# Designing a minibinder for the PTS system galactose-inducible IIA component

The target is the galactose-inducible IIA component of the PTS system.

Target sequence: MMEHIYMNLHETASSQAGVFAAIADIAYKAGICTSPEDVKKGLAEREALSTTGFQDGFAIPHTQTDAITKPALVIVRTETGIEWDAFDEKPCFFFLSLLIPKNEAGTTHLKALSALSRGLMDEAKRQKLLETRTNEDMLTVLETDILTREDV

Starting binder sequence: MSKREKVKEKFSKAKSISKAFIWFLYTFPGYLSDDEFYRAFSAYLELSSNPSLTKKEILEKLEEALIEIIDEVEERLRQ

A model of the two together, with the target as the first chain:
């Protein structure tokens, strides 16, 4: 189970670099990274290898770097769509970002990223995420429908 | 067309590693167990993050890994 989940559901960034900066700032303020610049760099470098944009405005930007001290999921929703080279060629506005320490690149964190990816393939689950209005609602959807499938 | 043949055809035409992999995930919904999905995603992450490989090499290696997973799934389902 992911213990460190942080959110900004009203982000005003209008560029990919702005989204990475927003994710890094959240991580730094939450105490899960030592260098927001290195988190930004890691997110940008990973994205440049291949897009993390999925379908219908969803993306899963992620990185593993020594600057991250605790595994975390940082969720950002932007007011505007941002060009992300997504699978369906639509702009992205809903970002689920998995931040992983380099020394914790074990199967548990890959399983979390896999579960996020698998959940985002399901239109009903995407719709539930889109309908969330509060951090509490978001956590409920993540915990019941996306990240915790082992008890079913 | 068999699932193996579909993957070979898609990857032979692919221009984006991520888009080919996401196509794979959407084309076979519910087909993979959670562990098999995890293995496919792990292969994608490891290969696409390797700075020593060209895009063409990554696509070839990823195709091979996904076909291996398909073969194992087909064997599992025959039982």
């Amino acid at each position: 189970m992911m213990e460190h989940i942080y959110m900004n559901l009203h982000e005003t960034a209008s560029s990919q670099a702005g989204v990475f900066a927003a994710i890094a700032d959240i991580a730094y303020k939450a105490g899960i990274c030592t260098s927001p610049e290195d988190v930004k760099k890691g997110l940008a470098e990973r994205e440049a290898l291949s897009t993390t944009g999925f379908q219908d405005g969803f993306a899963i930007p992620h990185t593993q770097t020594d600057a991250i001290t605790k595994p975390a999921l940082v969720i950002v929703r932007t007011e505007t769509g941002i060009e992300w080279d997504a699978f369906d060629e639509k702009p992205c506005f809903f970002f689920l970002s998995l931040l992983i320490p380099k020394n914790e690149a074990g199967t548990t964190h890959l399983k979390a990223l896999s579960a996020l990816s698998r959940g985002l393939m399901d239109e009903a689950k995407r719709q539930k995420l889109l309908e969330t209005r509060t951090n509490e609602d978001m956590l409920t959807v993540l915990e019941t429908d996306i990240l915790t499938r082992e008890d079913v | 067309m068999s699932k193996r043949e579909k993957v070979k055809e898609k990857f032979s035409k692919a221009k984006s590693i991520s888009k080919a992999f996401i196509w794979f995930l959407y084309t076979f919904p519910g087909y993979l167990s959670d562990d098999e999905f995890y293995r496919a995603f792990s292969a994608y992450l490891e290969l696409s993050s390797n700075p020593s490989l060209t895009k063409k090499e990554i696509l070839e290696k990823l195709e091979e890994a996904l076909i291996e997973i398909i073969d194992e799934v087909e064997e599992r389902l025959r039982q």

All structures and binding changes here are a model's predictions for each variant, computed rather than measured.

## The binder's second and third helices

Problem: In the binder's second helix, K19 forms a salt bridge with target D85 and lies against F87, while binder I22 touches target F54 and F87. True or false: K19W+I22Y would boost predicted affinity.

Solution: False; predicted affinity stays about level, and the starting sequence remains the working design. W19 contacts target T51, D85, A86 and F87, and Y22 adds target I60. They hydrogen-bond to the target backbone at D85 and T52, respectively. These additions may only offset the lost salt bridge.

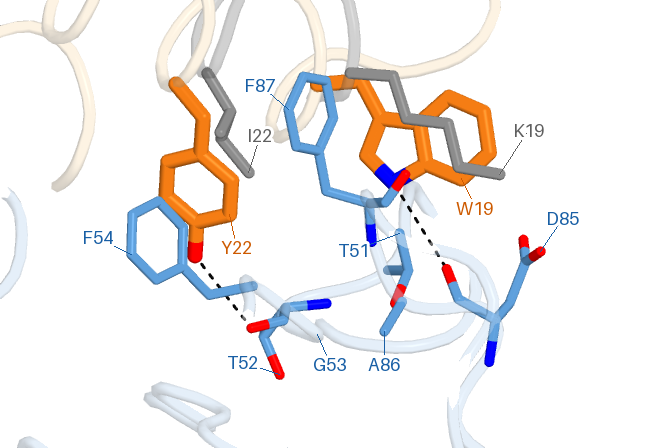
K19W+I22Y near target F54, D85 and F87, with old side chains gray, new ones orange and target residues blue. Each close-up shows one of several predicted models, with close polar atoms joined by dashes; the description keeps to bonds found in a majority of the models.

Problem: The backbone of binder loop residue L32 hydrogen-bonds to target R118, and F41, in the binder's third helix, rests on target L113, S114 and S117. Does L32E+F41A leave predicted affinity intact?

Solution: No, predicted affinity drops, and the candidate is set aside. Its placement on the target is too uncertain to read contacts from. Alanine may be too small to cover target L113, but the new charge could also be responsible.

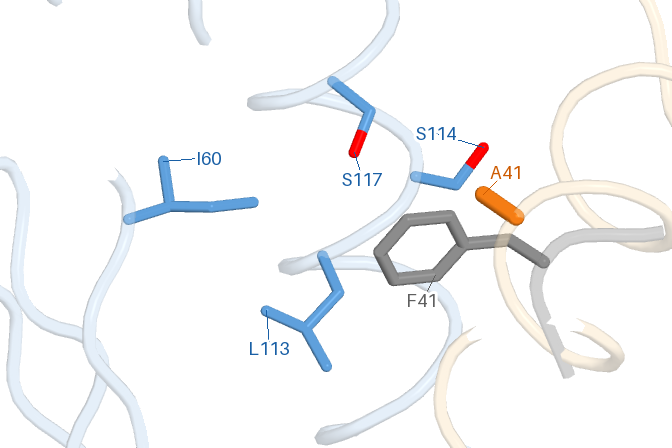
F41A beside target L113, S114 and S117.

Problem: Binder I22 touches target F54 and F87, and L45, in the binder's third helix, meets target H62, L110 and L113. Rate I22F+L45T as positive, negative or null for predicted affinity.

Solution: Null, most likely, so neither edit is kept. F22 retains both aromatic partners, while the shorter T45 reaches only target L110. Either leucine contributes little here or the edits offset each other.

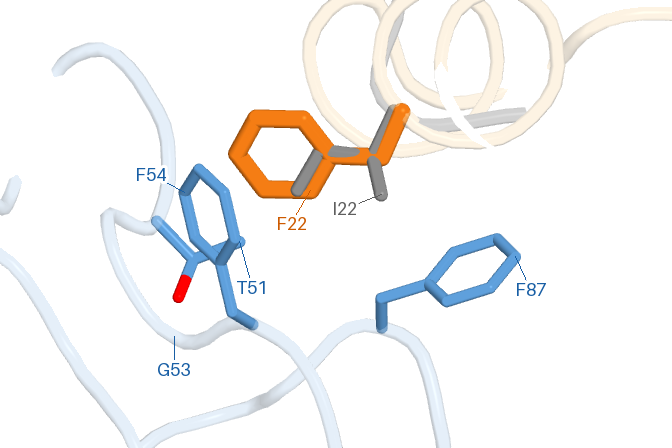
I22F beside target F54 and F87.

Problem: Binder K19 pairs with target D85, and F37, in the binder's third helix, lies across target S114, S117 and R118. True or false: K19L+F37L would raise computed affinity.

Solution: False; computed affinity goes down, and the working design stands. No reliable bound arrangement emerges. Leucine can supply neither lysine's charge nor phenylalanine's flat ring, and either loss could matter.

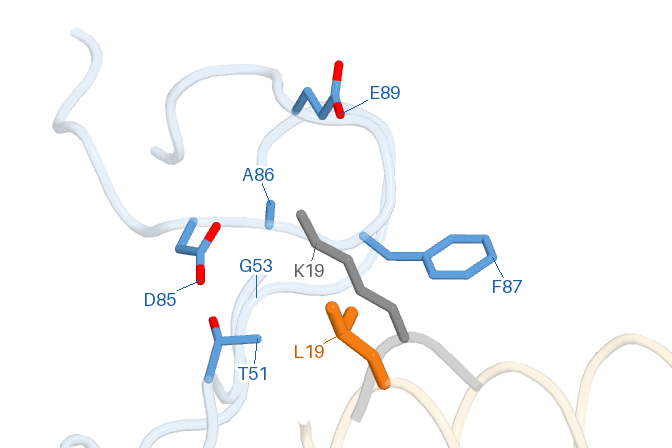
K19L near target D85, F87 and E89.

Problem: Y38, in the binder's third helix, contacts target T107, L110 and K111, while binder K19 has its salt bridge to target D85. Does K19L+Y38T preserve predicted affinity?

Solution: No, predicted affinity falls, and both edits are dropped. Again the binder cannot be placed with confidence. K19L is common to this candidate and the previous one, but each also removes an aromatic ring, so the cause remains open.

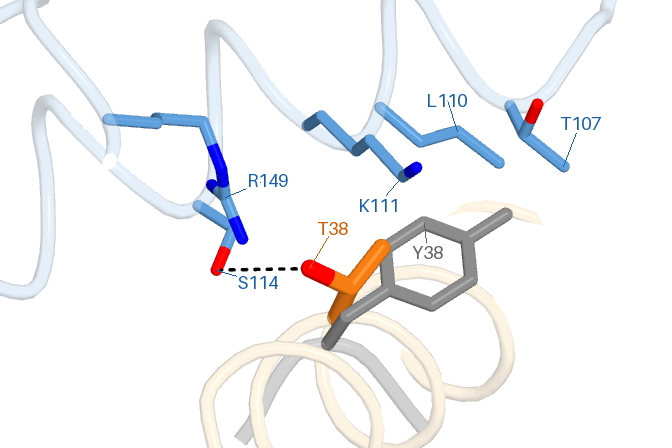
Y38T beside target T107, L110 and K111.

Problem: Binder F37 sets its ring against target S114, S117 and R118. Rate F37H as positive, negative or null for modelled affinity.

Solution: Null, most likely, and F37 stays. H37 still touches target S114 and R118 and hydrogen-bonds to S117, while binder Y26 loses its hydrogen bond to target Q55. This fairly polar patch seems to accept either flat ring.

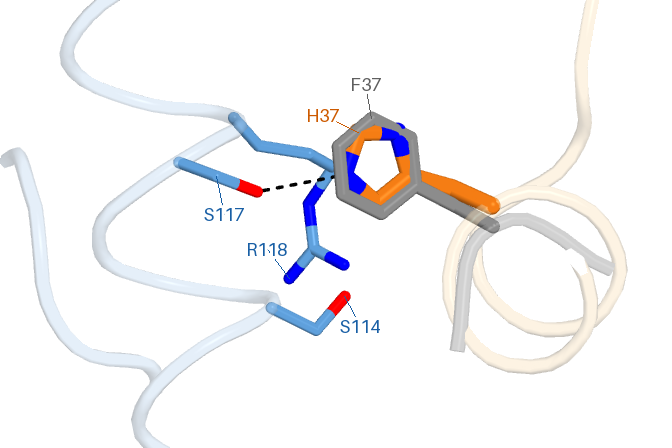
F37H beside target S114, S117 and R118.

## The binder's fourth helix, loop and third helix

Problem: I69, in the binder's fourth helix, makes no consistent contact with the target. True or false: I69V would improve predicted affinity.

Solution: False; predicted affinity is essentially unchanged, and the edit is not kept. V69 likewise has no lasting target contact, which probably explains the result. Binder Y44 loses a hydrogen bond to target S50 at no evident cost.

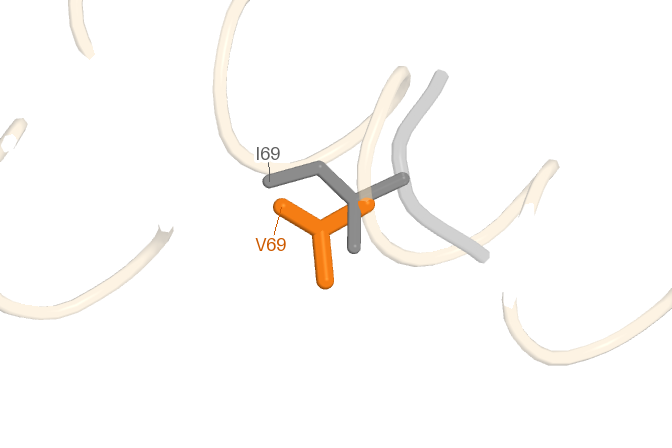
I69V, with no target residue near enough to be drawn.

Problem: Binder L32 holds target R118 through its backbone, and binder Y38 touches target T107, L110 and K111. Does L32F+Y38F leave expected affinity intact?

Solution: Yes, expected affinity holds, and the working design is unchanged. F32 keeps the backbone bond, and F38 lies on target L110, K111 and S114. The tyrosine hydroxyl appears dispensable, and the backbone bond does not require leucine.

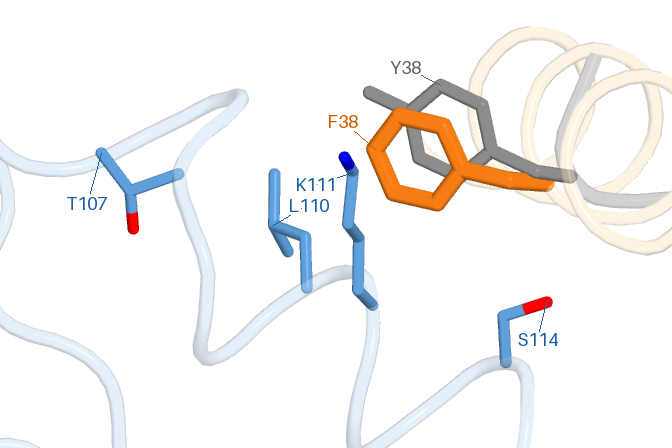
Y38F among target T107, L110, K111 and S114.

## Around target R46, H62 and L110

Problem: Binder L45 sits against target H62, L110 and L113. Rate L45E as positive, negative or null for predicted affinity.

Solution: Positive, most likely, and by a large margin, making this the working design. E45 keeps all three neighbors and adds a salt bridge to target R46 and a hydrogen bond to H62, although binder S18 lets go of target T51. Glutamate probably suits this mixed site because its carbon stem can rest on the leucines while its carboxylate satisfies polar partners. Neither leucine nor threonine offers that charge.

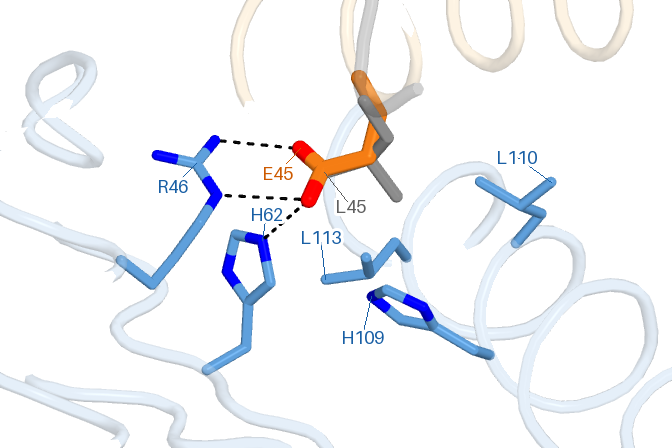
L45E among target R46, H62, L110 and L113.

Problem: In the binder's third helix, S42 grazes target L110, and S48 only skims target R46, L49 and S50. True or false: S42K+S48I would boost computed affinity.

Solution: True, computed affinity goes up, and both edits are carried forward. K42 settles against target L110, while I48 remains marginal. Elsewhere, binder W23 reaches target F87, binder F37 reaches target M121, and binder Y26 bonds to the backbone of target Q55. Lysine's long stem may cover the leucine better, but neither edit is tested alone.

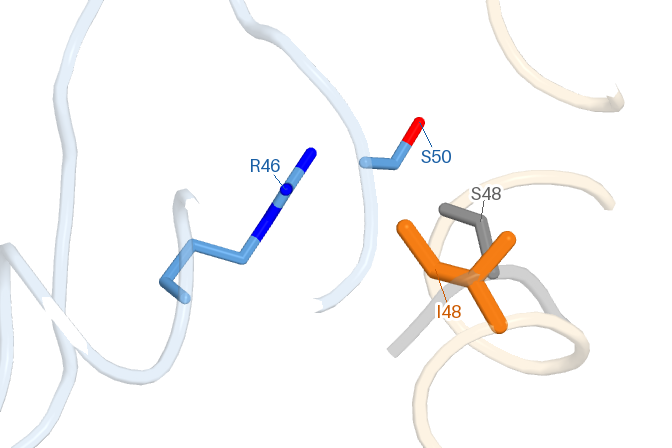
S48I near target R46 and S50.

Problem: Y26, in the binder's second helix, touches target Q55, F87 and M121 and bonds to the Q55 backbone. Binder E45 engages target R46, H62 and L110. Does Y26N+E45W leave predicted affinity intact?

Solution: No, predicted affinity drops, so Y26 and E45 stay. N26 hydrogen-bonds to target Q55 but gives up the ring's packing. W45 lies on target H62, L110 and L113 without the salt bridge or hydrogen bond. Either loss plausibly contributes.

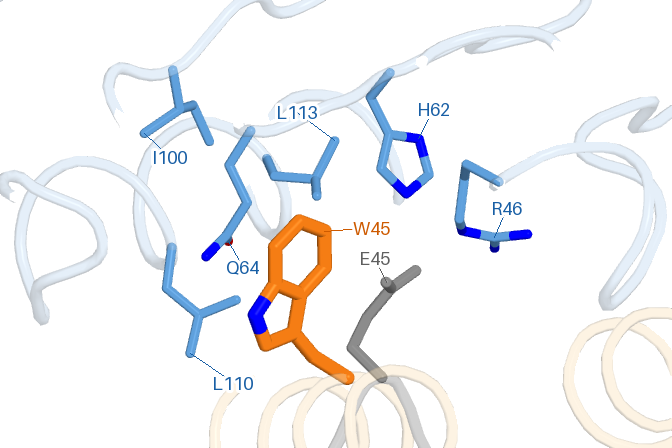
E45W among target R46, H62, L110 and L113.

## Along the target surface from L113 to M121

Problem: Binder F41 covers target L113, S114 and S117. Rate F41V as positive, negative or null for modelled affinity.

Solution: Positive, most likely, and V41 joins the working design. It keeps target L113 and S114 but no longer reaches S117. Binder S18 gains a hydrogen bond to target S50, and binder Y26 meets target F54. A compact side chain may let the binder seat better while still providing nonpolar bulk that alanine lacks.

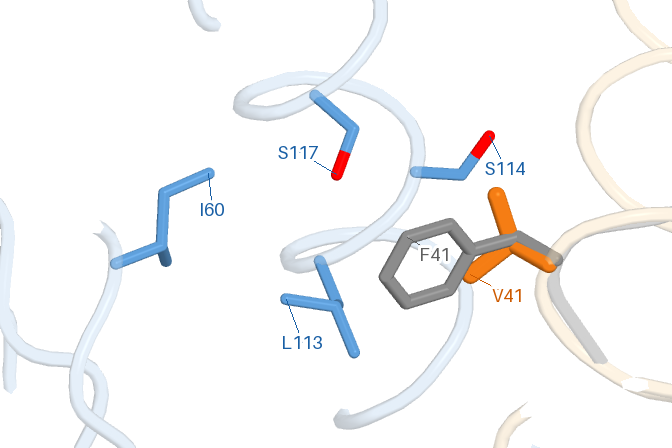
F41V beside target I60, L113, S114 and S117.

Problem: Binder F37 now contacts target S117, R118 and M121, and binder V41 contacts target L113 and S114. True or false: F37S+V41M would strengthen predicted binding.

Solution: False; predicted affinity goes down, and the candidate is discarded. S37 touches target R118 and bonds through its backbone to S114, but loses S117 and M121. M41 has the same partners as valine. The missing ring is a plausible cause, though the longer methionine may also fit less well.

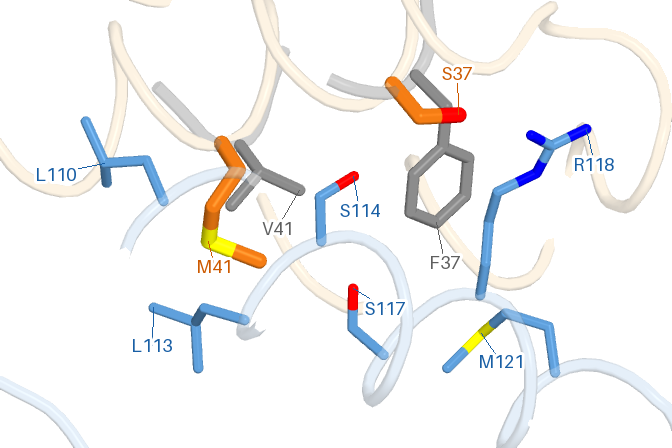
F37S+V41M along target L113, S114, S117, R118 and M121.

Problem: D34, at the start of the binder's third helix, forms salt bridges with target R118 and R149. Does D34K preserve computed affinity?

Solution: No, computed affinity falls steeply, and D34 is retained. K34 still touches target R118, but both salt bridges disappear, as does the backbone bond from binder L32 to R118. Placing a positive charge beside these arginines probably turns attraction into repulsion and unsettles the adjoining loop.

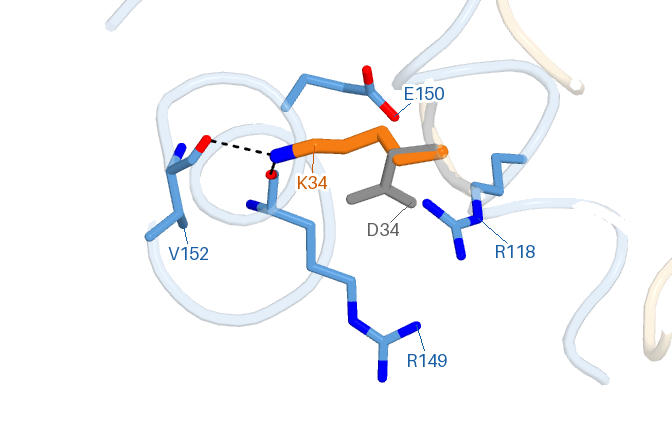
D34K near target R118, R149 and E150.

Problem: P29, in the binder's second helix, only brushes target R118 and M121, and binder I48 has little contact with target R46, L49 and S50. Rate P29N+I48V as positive, negative or null for predicted affinity.

Solution: Positive, most likely, and both edits enter the working design. N29 hydrogen-bonds to target R118 through both backbone and side chain and rests against M121, while V48 stays peripheral. The contacts point toward asparagine, whose amide oxygen suits arginine, but its effect cannot be separated from that of I48V.

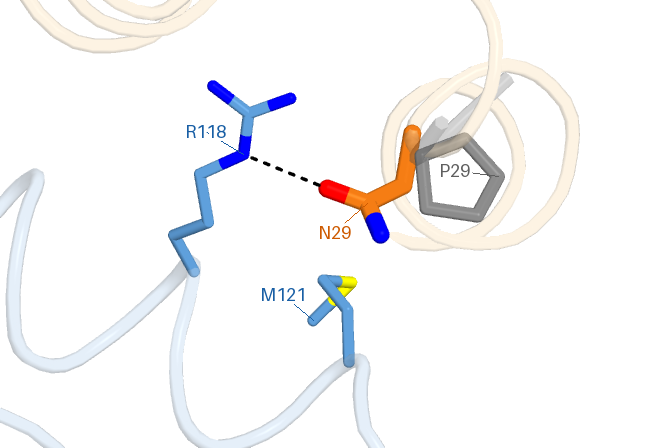
P29N beside target R118 and M121.

Problem: Binder Y26 lies among target F54, Q55, F87 and M121 and bonds to the Q55 backbone, while the backbone of binder L32 bonds to target R118. True or false: Y26W+L32E would boost expected affinity.

Solution: False; expected affinity declines, and neither edit is kept. W26 still touches target Q55, F87 and M121 and hydrogen-bonds to Q55, but loses F54. E32 keeps its backbone bond, yet binder N29 loses its bonds to target R118. The larger ring may displace the helix, although L32E, present in an earlier losing candidate too, could be responsible.

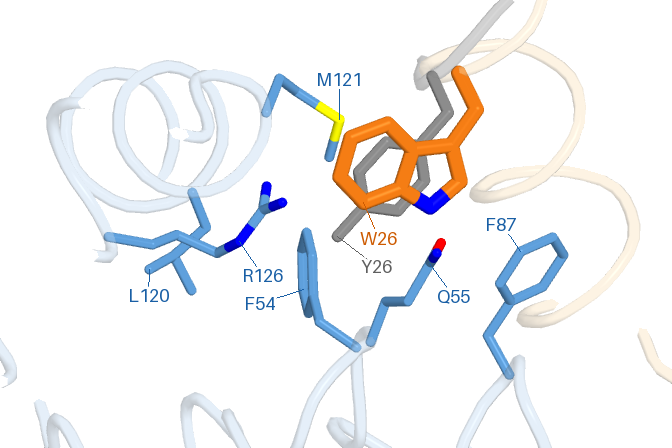
Y26W among target F54, Q55, F87 and M121.

## The whole interface

The best design overall carries P29N+F41V+S42K+L45E+S48V. It is predicted to bind far better than the start, and its interface is modelled with confidence.

Final binder sequence: MSKREKVKEKFSKAKSISKAFIWFLYTFNGYLSDDEFYRAVKAYEELVSNPSLTKKEILEKLEEALIEIIDEVEERLRQ

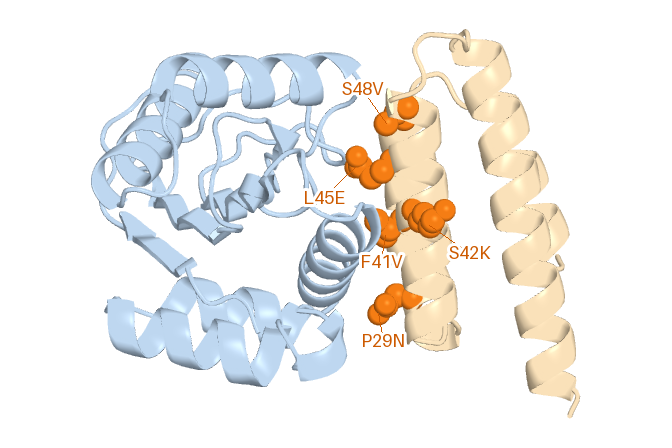
The final complex, with the target pale blue, the binder pale orange and side chains that differ from the start as orange spheres.

The predictions most clearly favor acidic binder residues facing the target's arginines: E45 against target R46 and H62, and D34 against target R118. Around R118, they also favor hydrogen bonds from binder N29 and the backbone of binder L32 and S33.

Along the binder's third helix, they favor compact, nonpolar valine over phenylalanine at position 41. Flat rings suit positions 37 and 38, where histidine and phenylalanine, respectively, are tolerated. Binder K42 covers target L110, though its benefit, like that of N29, appears only alongside an edit at position 48. On the second helix, the favored design keeps K19 paired with target D85, a hydrophobic or aromatic residue at 22 against target F54 and F87, and Y26 spanning target F54, Q55, F87 and M121.

Above all, the predictions argue against a positive charge at binder position 34. With less certainty, because the edits come in pairs, they disfavor removing the rings at 37 and 38, alanine or methionine at 41, leucine at 19, glutamate at 32, tryptophan at 45, and asparagine or tryptophan at 26.